# Mutating a minibinder against a Sphingopyxis cytidine deaminase

The target was a cytidine deaminase from an unclassified Sphingopyxis.

Target sequence: MTEARDELIVAARDAASRAYAPYSGFHVGAALLLKNGDVVTGANVENASYGLTLCAETAAVAKIANEGWIGELAEVAIIGGRPDGDALLGSDPVNPCGRCRQILNEAAERSQTDILVHCASGDGMTVKTYKLSELLPAAFGPKDLGLIGD

Starting minibinder: SLAELRAQLEQRLEYAREEFGEEMEDYFQDSYPALLQRSGGNEPYAMNMAMEEMDAFFYLYGQ

This is the structural model for those sequences.
């Protein structure tokens, strides 16, 4: 059902309003659905030293990691765009960048789930859903380092 | 300059191909458009982010 996905996207949109994005002007929000039904959100936090920037997904995963929930991830929704008042502009779905695909993979492997990643356009009109494995043809993670079993 | 950033980015893509294979080069190339979009089209910002991403990967998995 798309209702649960749509609610997760709404949580991501709300998180995007809290983005700190002075360098790109682009607000991204992420919402993590946990196995117990809880939702944890994050927004991008940019830095003048661009390599120190935290993507929305990274901010959200850091929260669940700090709570001991790194192994509880079920699904992710991502939305982004340029703000225009209370709205986000943009018709193209926002995909995770390579760094965030790796961050999500760390949590997904710990959760033993090939999670669904819902990528929404800022205007909310287009959603494209992937399995994380479709975005990571050569992923490295805890299994590759021998820290957890297949 | 932007040209210098592009050259540095291309250097890293070549290193990814040589050390980890074409699949890893393709991964970084294929993920870059999403990064540029999320950077609001700010190419210097997107290229620096991409290079930091690749450098972290090379350090962790290239030992």
């Amino acid at each position: 059902m798309t209702e649960a996905r749509d609610e997760l996207i709404v949580a991501a949109r709300d998180a995007a309003s809290r983005a700190y994005a002075p360098y790109s002007g682009f607000h991204v929000g992420a919402a993590l659905l946990l196995k117990n039904g809880d939702v944890v959100t994050g927004a991008n936090v940019e830095n003048a030293s661009y390599g120190l920037t935290l993507c929305a997904e990274t901010a959200a995963v850091a929260k669940i990691a700090n709570e001991g929930w790194i192994g509880e991830l079920a699904e992710v929704a991502i939305i982004g765009g340029r703000p225009d008042g209370d709205a986000l502009l943009g018709s193209d779905p926002v995909n995770p960048c390579g760094r965030c695909r790796q961050i999500l993979n760390e949590a997904a492997e710990r959760s033993q789930t090939d999670i669904l990643v819902h990528c929404a356009s800022g205007d909310g009109m287009t959603v494209k859903t992937y399995k994380l494995s479709e975005l990571l043809p050569a992923a490295f993670g805890p299994k590759d380092l021998g820290l957890i079993g297949d | 300059s932007l040209a210098e950033l592009r050259a540095q980015l291309e250097q890293r893509l070549e290193y990814a191909r040589e050390e980890f294979g074409e699949e890893m080069e393709d991964y970084f190339q294929d993920s870059y458009p999403a990064l540029l979009q999320r950077s609001g089209g700010n190419e210097p910002y997107a290229m620096n982010m991409a290079m930091e991403e690749m450098d972290a990967f090379f350090y962790l998995y290239g030992q």

All structures and binding outcomes described here were predicted by computation, and none was measured.

## Contacts along target residues 94 to 99

The first mutant was Arg38Gln, in the binder's second helix. Arg38 formed a salt bridge with target Glu57, lay against Val94 and hydrogen-bonded to the backbone of Asn95. Predicted affinity declined from the baseline, meaning the best design so far, which at this point was the starting sequence. The mutant could not be placed on the target with confidence. Glutamine is shorter than arginine and uncharged, so losing the pairing with Glu57 was a plausible cause.

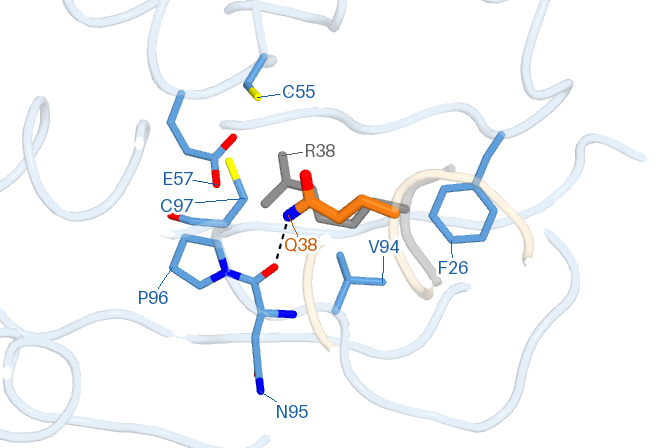
Arg38Gln is shown near target Glu57, Val94 and Asn95, with the old side chain gray, the new one orange and the target's residues blue. Each close-up shows one of several predicted models, with close polar atoms joined by dashes; the discussion ignores those that don't recur across predictions.

Leu35Trp altered the same helix one turn earlier, where binder Leu35 rested against target Cys97. With tryptophan present, predicted binding appeared diminished, and the baseline stood. No reliable bound arrangement emerged. Both residues are hydrophobic, which suggested a problem of size: a space suited to leucine may not admit a rigid indole ring.

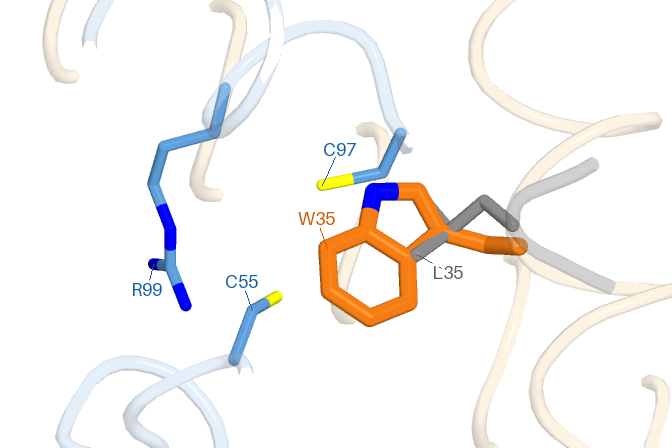
Leu35Trp is shown with target Cys55, Cys97 and Arg99.

Glu53Lys reversed a charge in the binder's third helix. Glu53 lay against target Gly98 and Arg99 and hydrogen-bonded to the backbone of both. This mutant was predicted to bind more loosely than the baseline and was dropped. Its position on the target was uncertain, but a carboxylate can accept hydrogen bonds from backbone NH groups, whereas lysine cannot. The new positive charge may also have been repelled by Arg99.

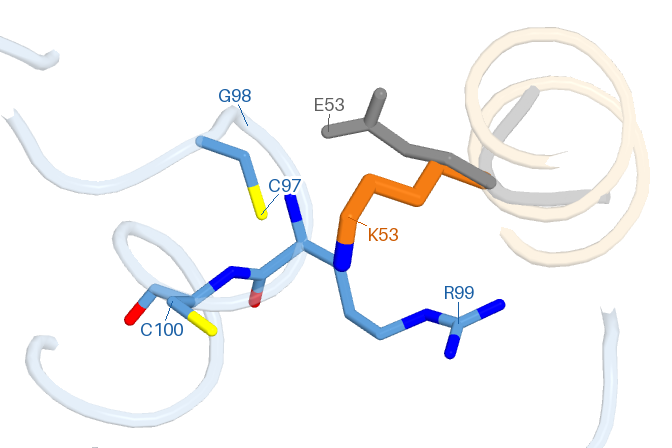
Glu53Lys, overlaid on the earlier design's pose, is shown with target Cys97, Gly98, Arg99 and Cys100.

## Target Tyr50 and binder Arg38

Asn48Ile replaced a polar residue of the binder's third helix that sat against target Tyr50. The mutant's computed affinity was higher, and it became the baseline. Ile48 kept the contact with Tyr50, probably offering the aromatic ring a better nonpolar partner than the amide had. The gain came even though hydrogen bonds were lost from binder Tyr45 to target Thr53 and from binder Glu53 to the backbone of target Arg99.

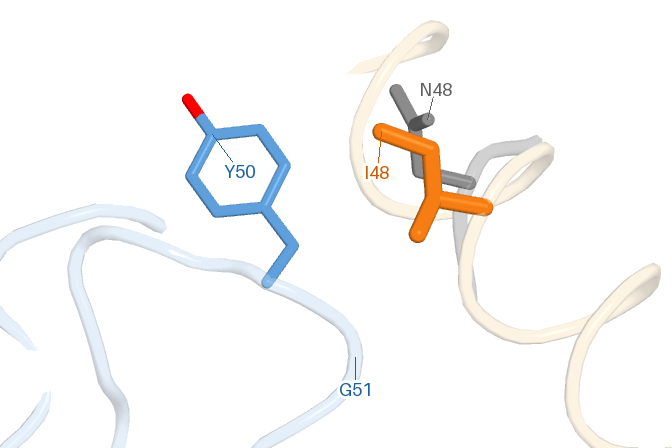
Asn48Ile is shown with target Tyr50 and Gly51.

Arg38Gln was then tested in the design carrying Ile48. Here binder Arg38 touched target Val28 as well as Val94, and still engaged Glu57 and the Asn95 backbone. The predicted effect on binding was negative, and arginine was retained. Once more the model settled on no dependable complex. The same result in both backgrounds supported the inference that a neutral amide could not do arginine's job at this site.

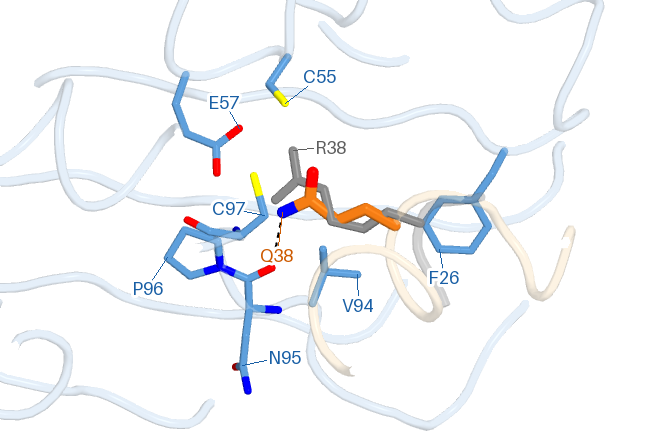
Arg38Gln in the Ile48 background is shown with target Glu57, Val94 and Asn95.

Pro44Glu changed a residue near the start of the binder's third helix, where proline only grazed target Tyr50. Modelled affinity improved on the baseline, and the mutation was carried forward. Glu44 made fuller contact with Tyr50, while at the far end of the helix binder Tyr61 gained a hydrogen bond to the backbone of target Gly141. No salt bridge appeared for the glutamate, so its longer reach toward the ring may have mattered more than its charge.

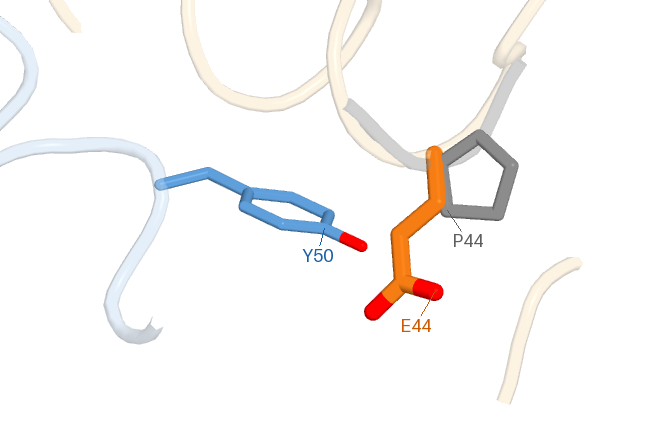
Pro44Glu is shown beside target Tyr50.

## The binder's N-terminus and second helix

Ser1Gly removed the side chain of the binder's first residue, which had no lasting contact with the target. Predicted binding appeared unaffected, and the baseline kept its serine. Gly1 made no steady contact either, so the mutation probably had little at the interface to disturb.

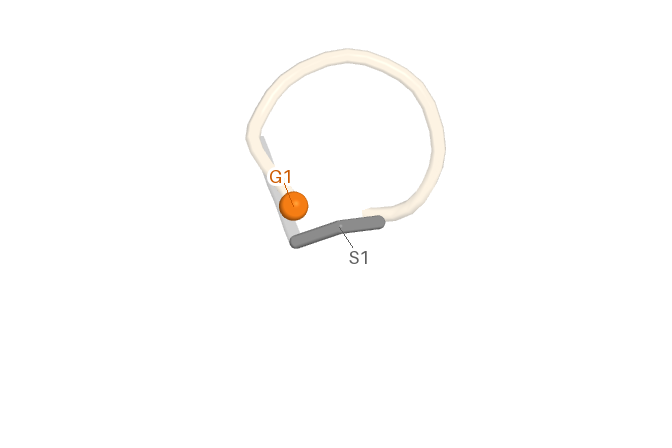
Ser1Gly is shown with no target residue near enough to be drawn.

Ser31Tyr put an aromatic ring into the binder's second helix, at a position where serine just brushed target Arg101. The mutant was predicted to bind far more loosely than the baseline and was discarded. The calculation gave no trustworthy picture of the complex. Position 31 lay near target Gly98, and a large ring there may have held the helix away from the surface. A residue with little contact may still have little room around it.

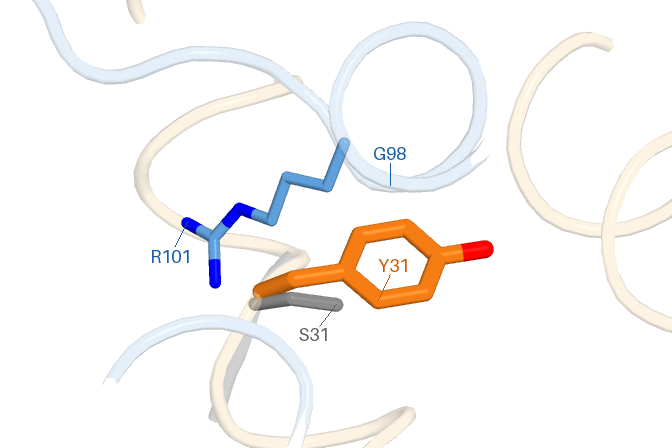
Ser31Tyr is shown with target Gly98 and Arg101.

Gln37Phe exchanged an amide for a ring farther along the helix. Binder Gln37 touched target Phe26 and Val94 and hydrogen-bonded to the backbone of Asp92 and Pro93. Computed affinity was lower than that of the baseline, so glutamine stayed. Phe37 lay against Phe26, Asp92 and Val94, but its side chain could not make the hydrogen bonds, and the bond from binder Tyr61 to target Gly141 also disappeared. Nonpolar contact apparently did not make up for leaving the backbone of this target loop without its polar partner.

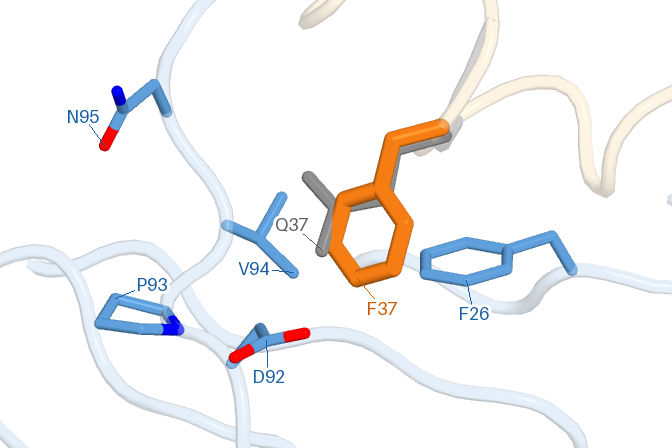
Gln37Phe is shown with target Phe26, Asp92, Pro93 and Val94.

Pro33Ala replaced a proline within the binder's second helix that made no consistent contact with the target. The predicted effect on binding was positive, and this mutant became the baseline. Ala33 did not engage the target either, but other contacts shifted. Binder Glu23 gained contact with target Pro137, binder Met24 met target Phe140, and binder Tyr27 hydrogen-bonded to the backbone of target Gly98. Meanwhile binder Gln37 left target Phe26, and binder Tyr61 lost its bond to target Gly141.

Proline lacks the backbone NH needed for regular helical hydrogen bonding, whereas alanine favors a helix. The benefit was therefore probably indirect, with a more regular helix presenting its other side chains better.

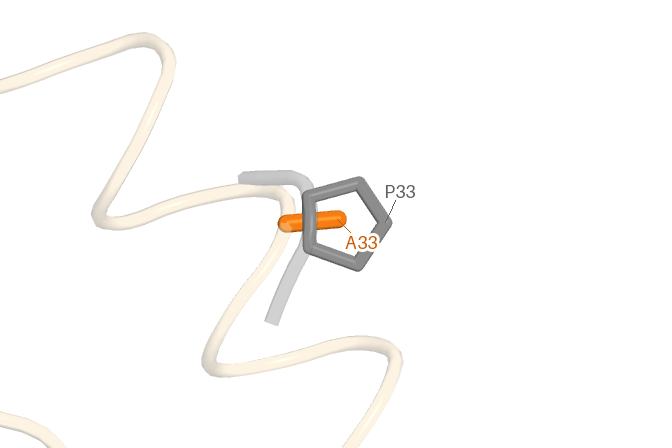
Pro33Ala is shown with no target residue within drawing range.

Ser31His was made in this new baseline, in which binder Ser31 hydrogen-bonded to the backbone of target Gly98. Predicted affinity declined steeply, and the mutation was not kept. The mutant's binding mode could not be established. Histidine is smaller than tyrosine and can also form hydrogen bonds, yet both fared very poorly, suggesting that the site lacked space for a ring.

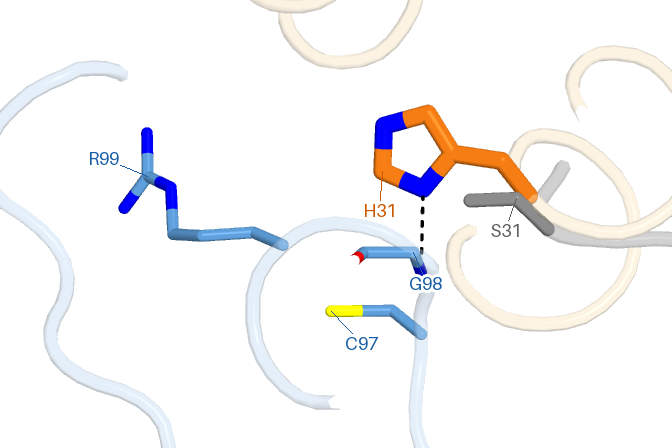
Ser31His is shown with target Cys97, Gly98 and Arg99.

Arg38Lys exchanged one basic residue for another. Binder Arg38 held its salt bridge with target Glu57, its contact with Val94 and its hydrogen bond to the Asn95 backbone. With lysine in its place, modelled binding appeared weaker, and the baseline was unchanged. Lys38 preserved all of these interactions, so its own contacts did not explain the decline. Elsewhere, binder Glu23 and Met49 gained contact with target Ala138 and Tyr50, respectively. However, binder Asp30 lost a salt bridge with target Arg101, and binder Asn42 lost a hydrogen bond to the backbone of target Tyr23. Taken with the glutamine mutants, this suggested that the site favored arginine's reach and flat guanidinium group as well as its charge.

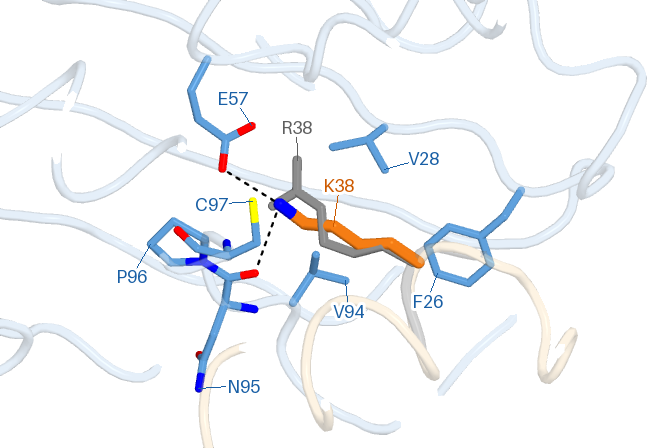
Arg38Lys is shown with target Val28, Glu57, Val94 and Asn95.

Ser39Lys lengthened the neighboring binder residue, which had only marginal contact with target Ser24 and Phe26. The mutant was predicted to bind more tightly than the baseline and replaced it. Lys39 lay along Ser24 and formed a salt bridge with target Glu46. Binder Tyr45 gave up a hydrogen bond to Glu46, but gained contact with target Tyr23 and Thr53, including a hydrogen bond to the latter. Binder Asn42 lost its bond to the Tyr23 backbone. Lysine probably helped by reaching an acidic group that was too distant for serine, and the repositioning of Tyr45 may have contributed.

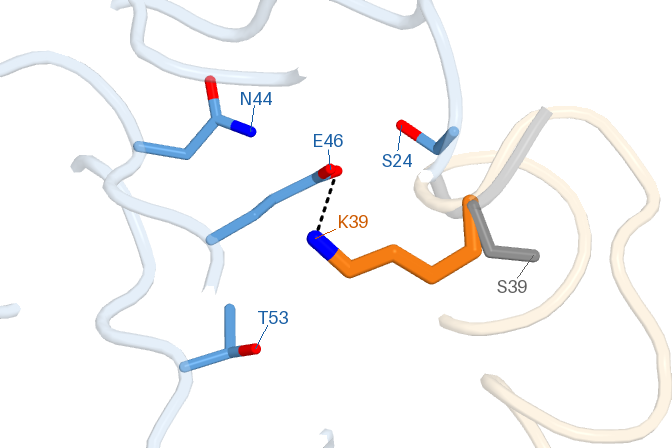
Ser39Lys is shown with target Ser24, Asn44, Glu46 and Thr53.

## The binder's third helix near target Thr53

Met49Asp placed a short acidic side chain where binder Met49 had rested against target Thr53. Computed affinity fell below that of the baseline, and methionine was kept. Asp49 formed a salt bridge with target Arg99 but gave up the Thr53 contact. Although binder Tyr45 picked up target Ser24, binder Lys39 lost both Ser24 and Glu46, and binder Glu44 came away from target Tyr50. The new ion pair apparently did not repay these losses and the likely cost of shielding a charge from water.

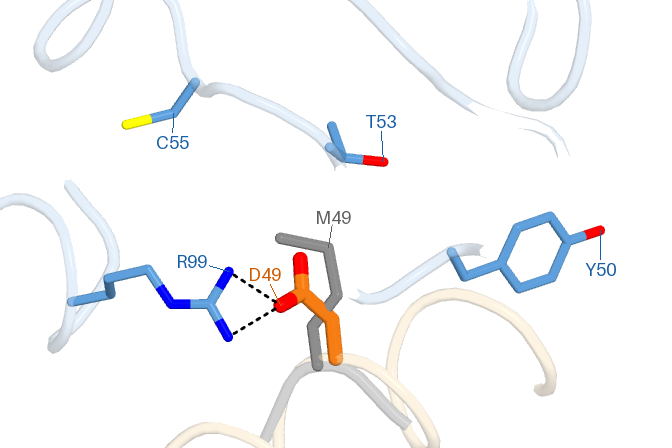
Met49Asp is shown with target Tyr50, Thr53, Cys55 and Arg99.

Tyr45Lys removed an aromatic ring from the same helix. Binder Tyr45 nestled among target Tyr23, Glu46, Tyr50 and Thr53 and hydrogen-bonded to Thr53. The predicted effect on binding was strongly negative, and the baseline stood. No credible bound structure was obtained. Even with Glu46 nearby as a possible charge partner, a slender, flexible lysine probably could not fill the space occupied by the ring.

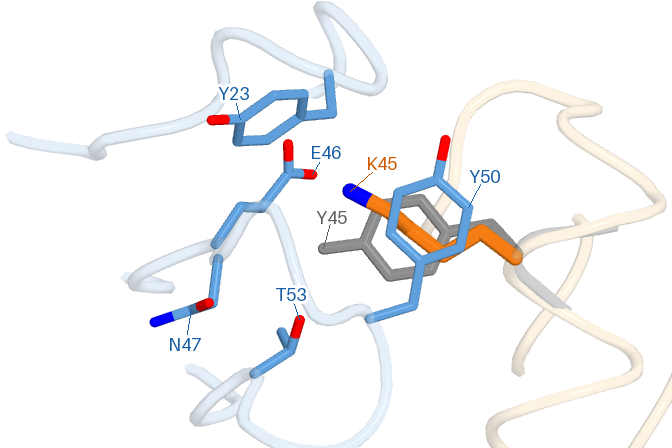
Tyr45Lys, overlaid on the earlier design's pose, is shown with target Tyr23, Glu46, Tyr50 and Thr53.

Tyr45Val put a small hydrophobic residue into that same cluster of target Tyr23, Glu46, Tyr50 and Thr53. Predicted affinity declined sharply from the baseline, and tyrosine remained. Val45 reached only Tyr50. Binder Ala34 gained contact with target Cys97, but binder Asp30 lost its salt bridge with target Arg101, and binder Lys39 and Glu44 lost their contacts with target Ser24 and Tyr50, respectively. The lysine and valine mutants together suggested a need for tyrosine's broad ring, its hydroxyl group or both.

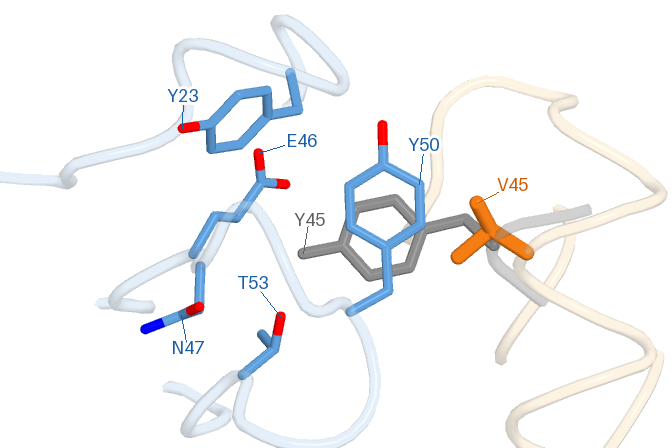
Tyr45Val is shown with target Tyr23, Glu46, Tyr50 and Thr53.

## The interface as a whole

The best design carried Pro33Ala/Ser39Lys/Pro44Glu/Asn48Ile. It was predicted to bind far better than the starting minibinder, and its interface was modelled with confidence.

Final minibinder: SLAELRAQLEQRLEYAREEFGEEMEDYFQDSYAALLQRKGGNEEYAMIMAMEEMDAFFYLYGQ

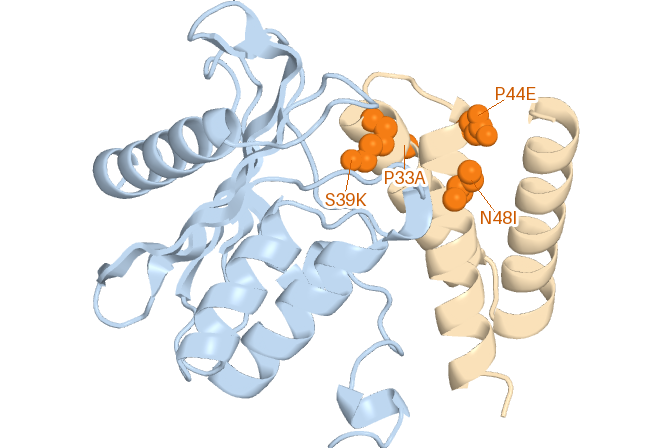
The final complex is shown with the target pale blue, the binder pale orange and the side chains that differ from the start as orange spheres.

In the binder's second helix, the predictions favored arginine at 38 to pair with target Glu57, lysine at 39 to reach target Glu46, and glutamine at 37 to bond to the backbone of target Asp92 and Pro93. They preferred a small serine at 31 beside target Gly98, leucine at 35 against target Cys97, and alanine over proline at 33.

In the third helix, they favored tyrosine at 45 among target Tyr23, Glu46, Tyr50 and Thr53, with glutamate at 44 and isoleucine at 48 against Tyr50. Methionine suited position 49 beside target Thr53, and glutamate suited position 53 beside target Gly98 and Arg99. Binder Tyr27, Phe57 and Tyr61 also met target Phe140, and binder Asp30 paired with target Arg101, but these positions were never mutated, so their preferences remained untested.

The changes to avoid, according to the predictions, were above all a ring at binder position 31 and the loss of tyrosine at 45. Also disfavored were extra bulk at 35, a nonpolar ring at 37, glutamine or even lysine at 38, aspartate at 49 and a positive charge at 53. Overall, the predictions favored keeping these anchors, improving the contacts around target Tyr50 and Glu46, and keeping proline out of the middle of the second helix.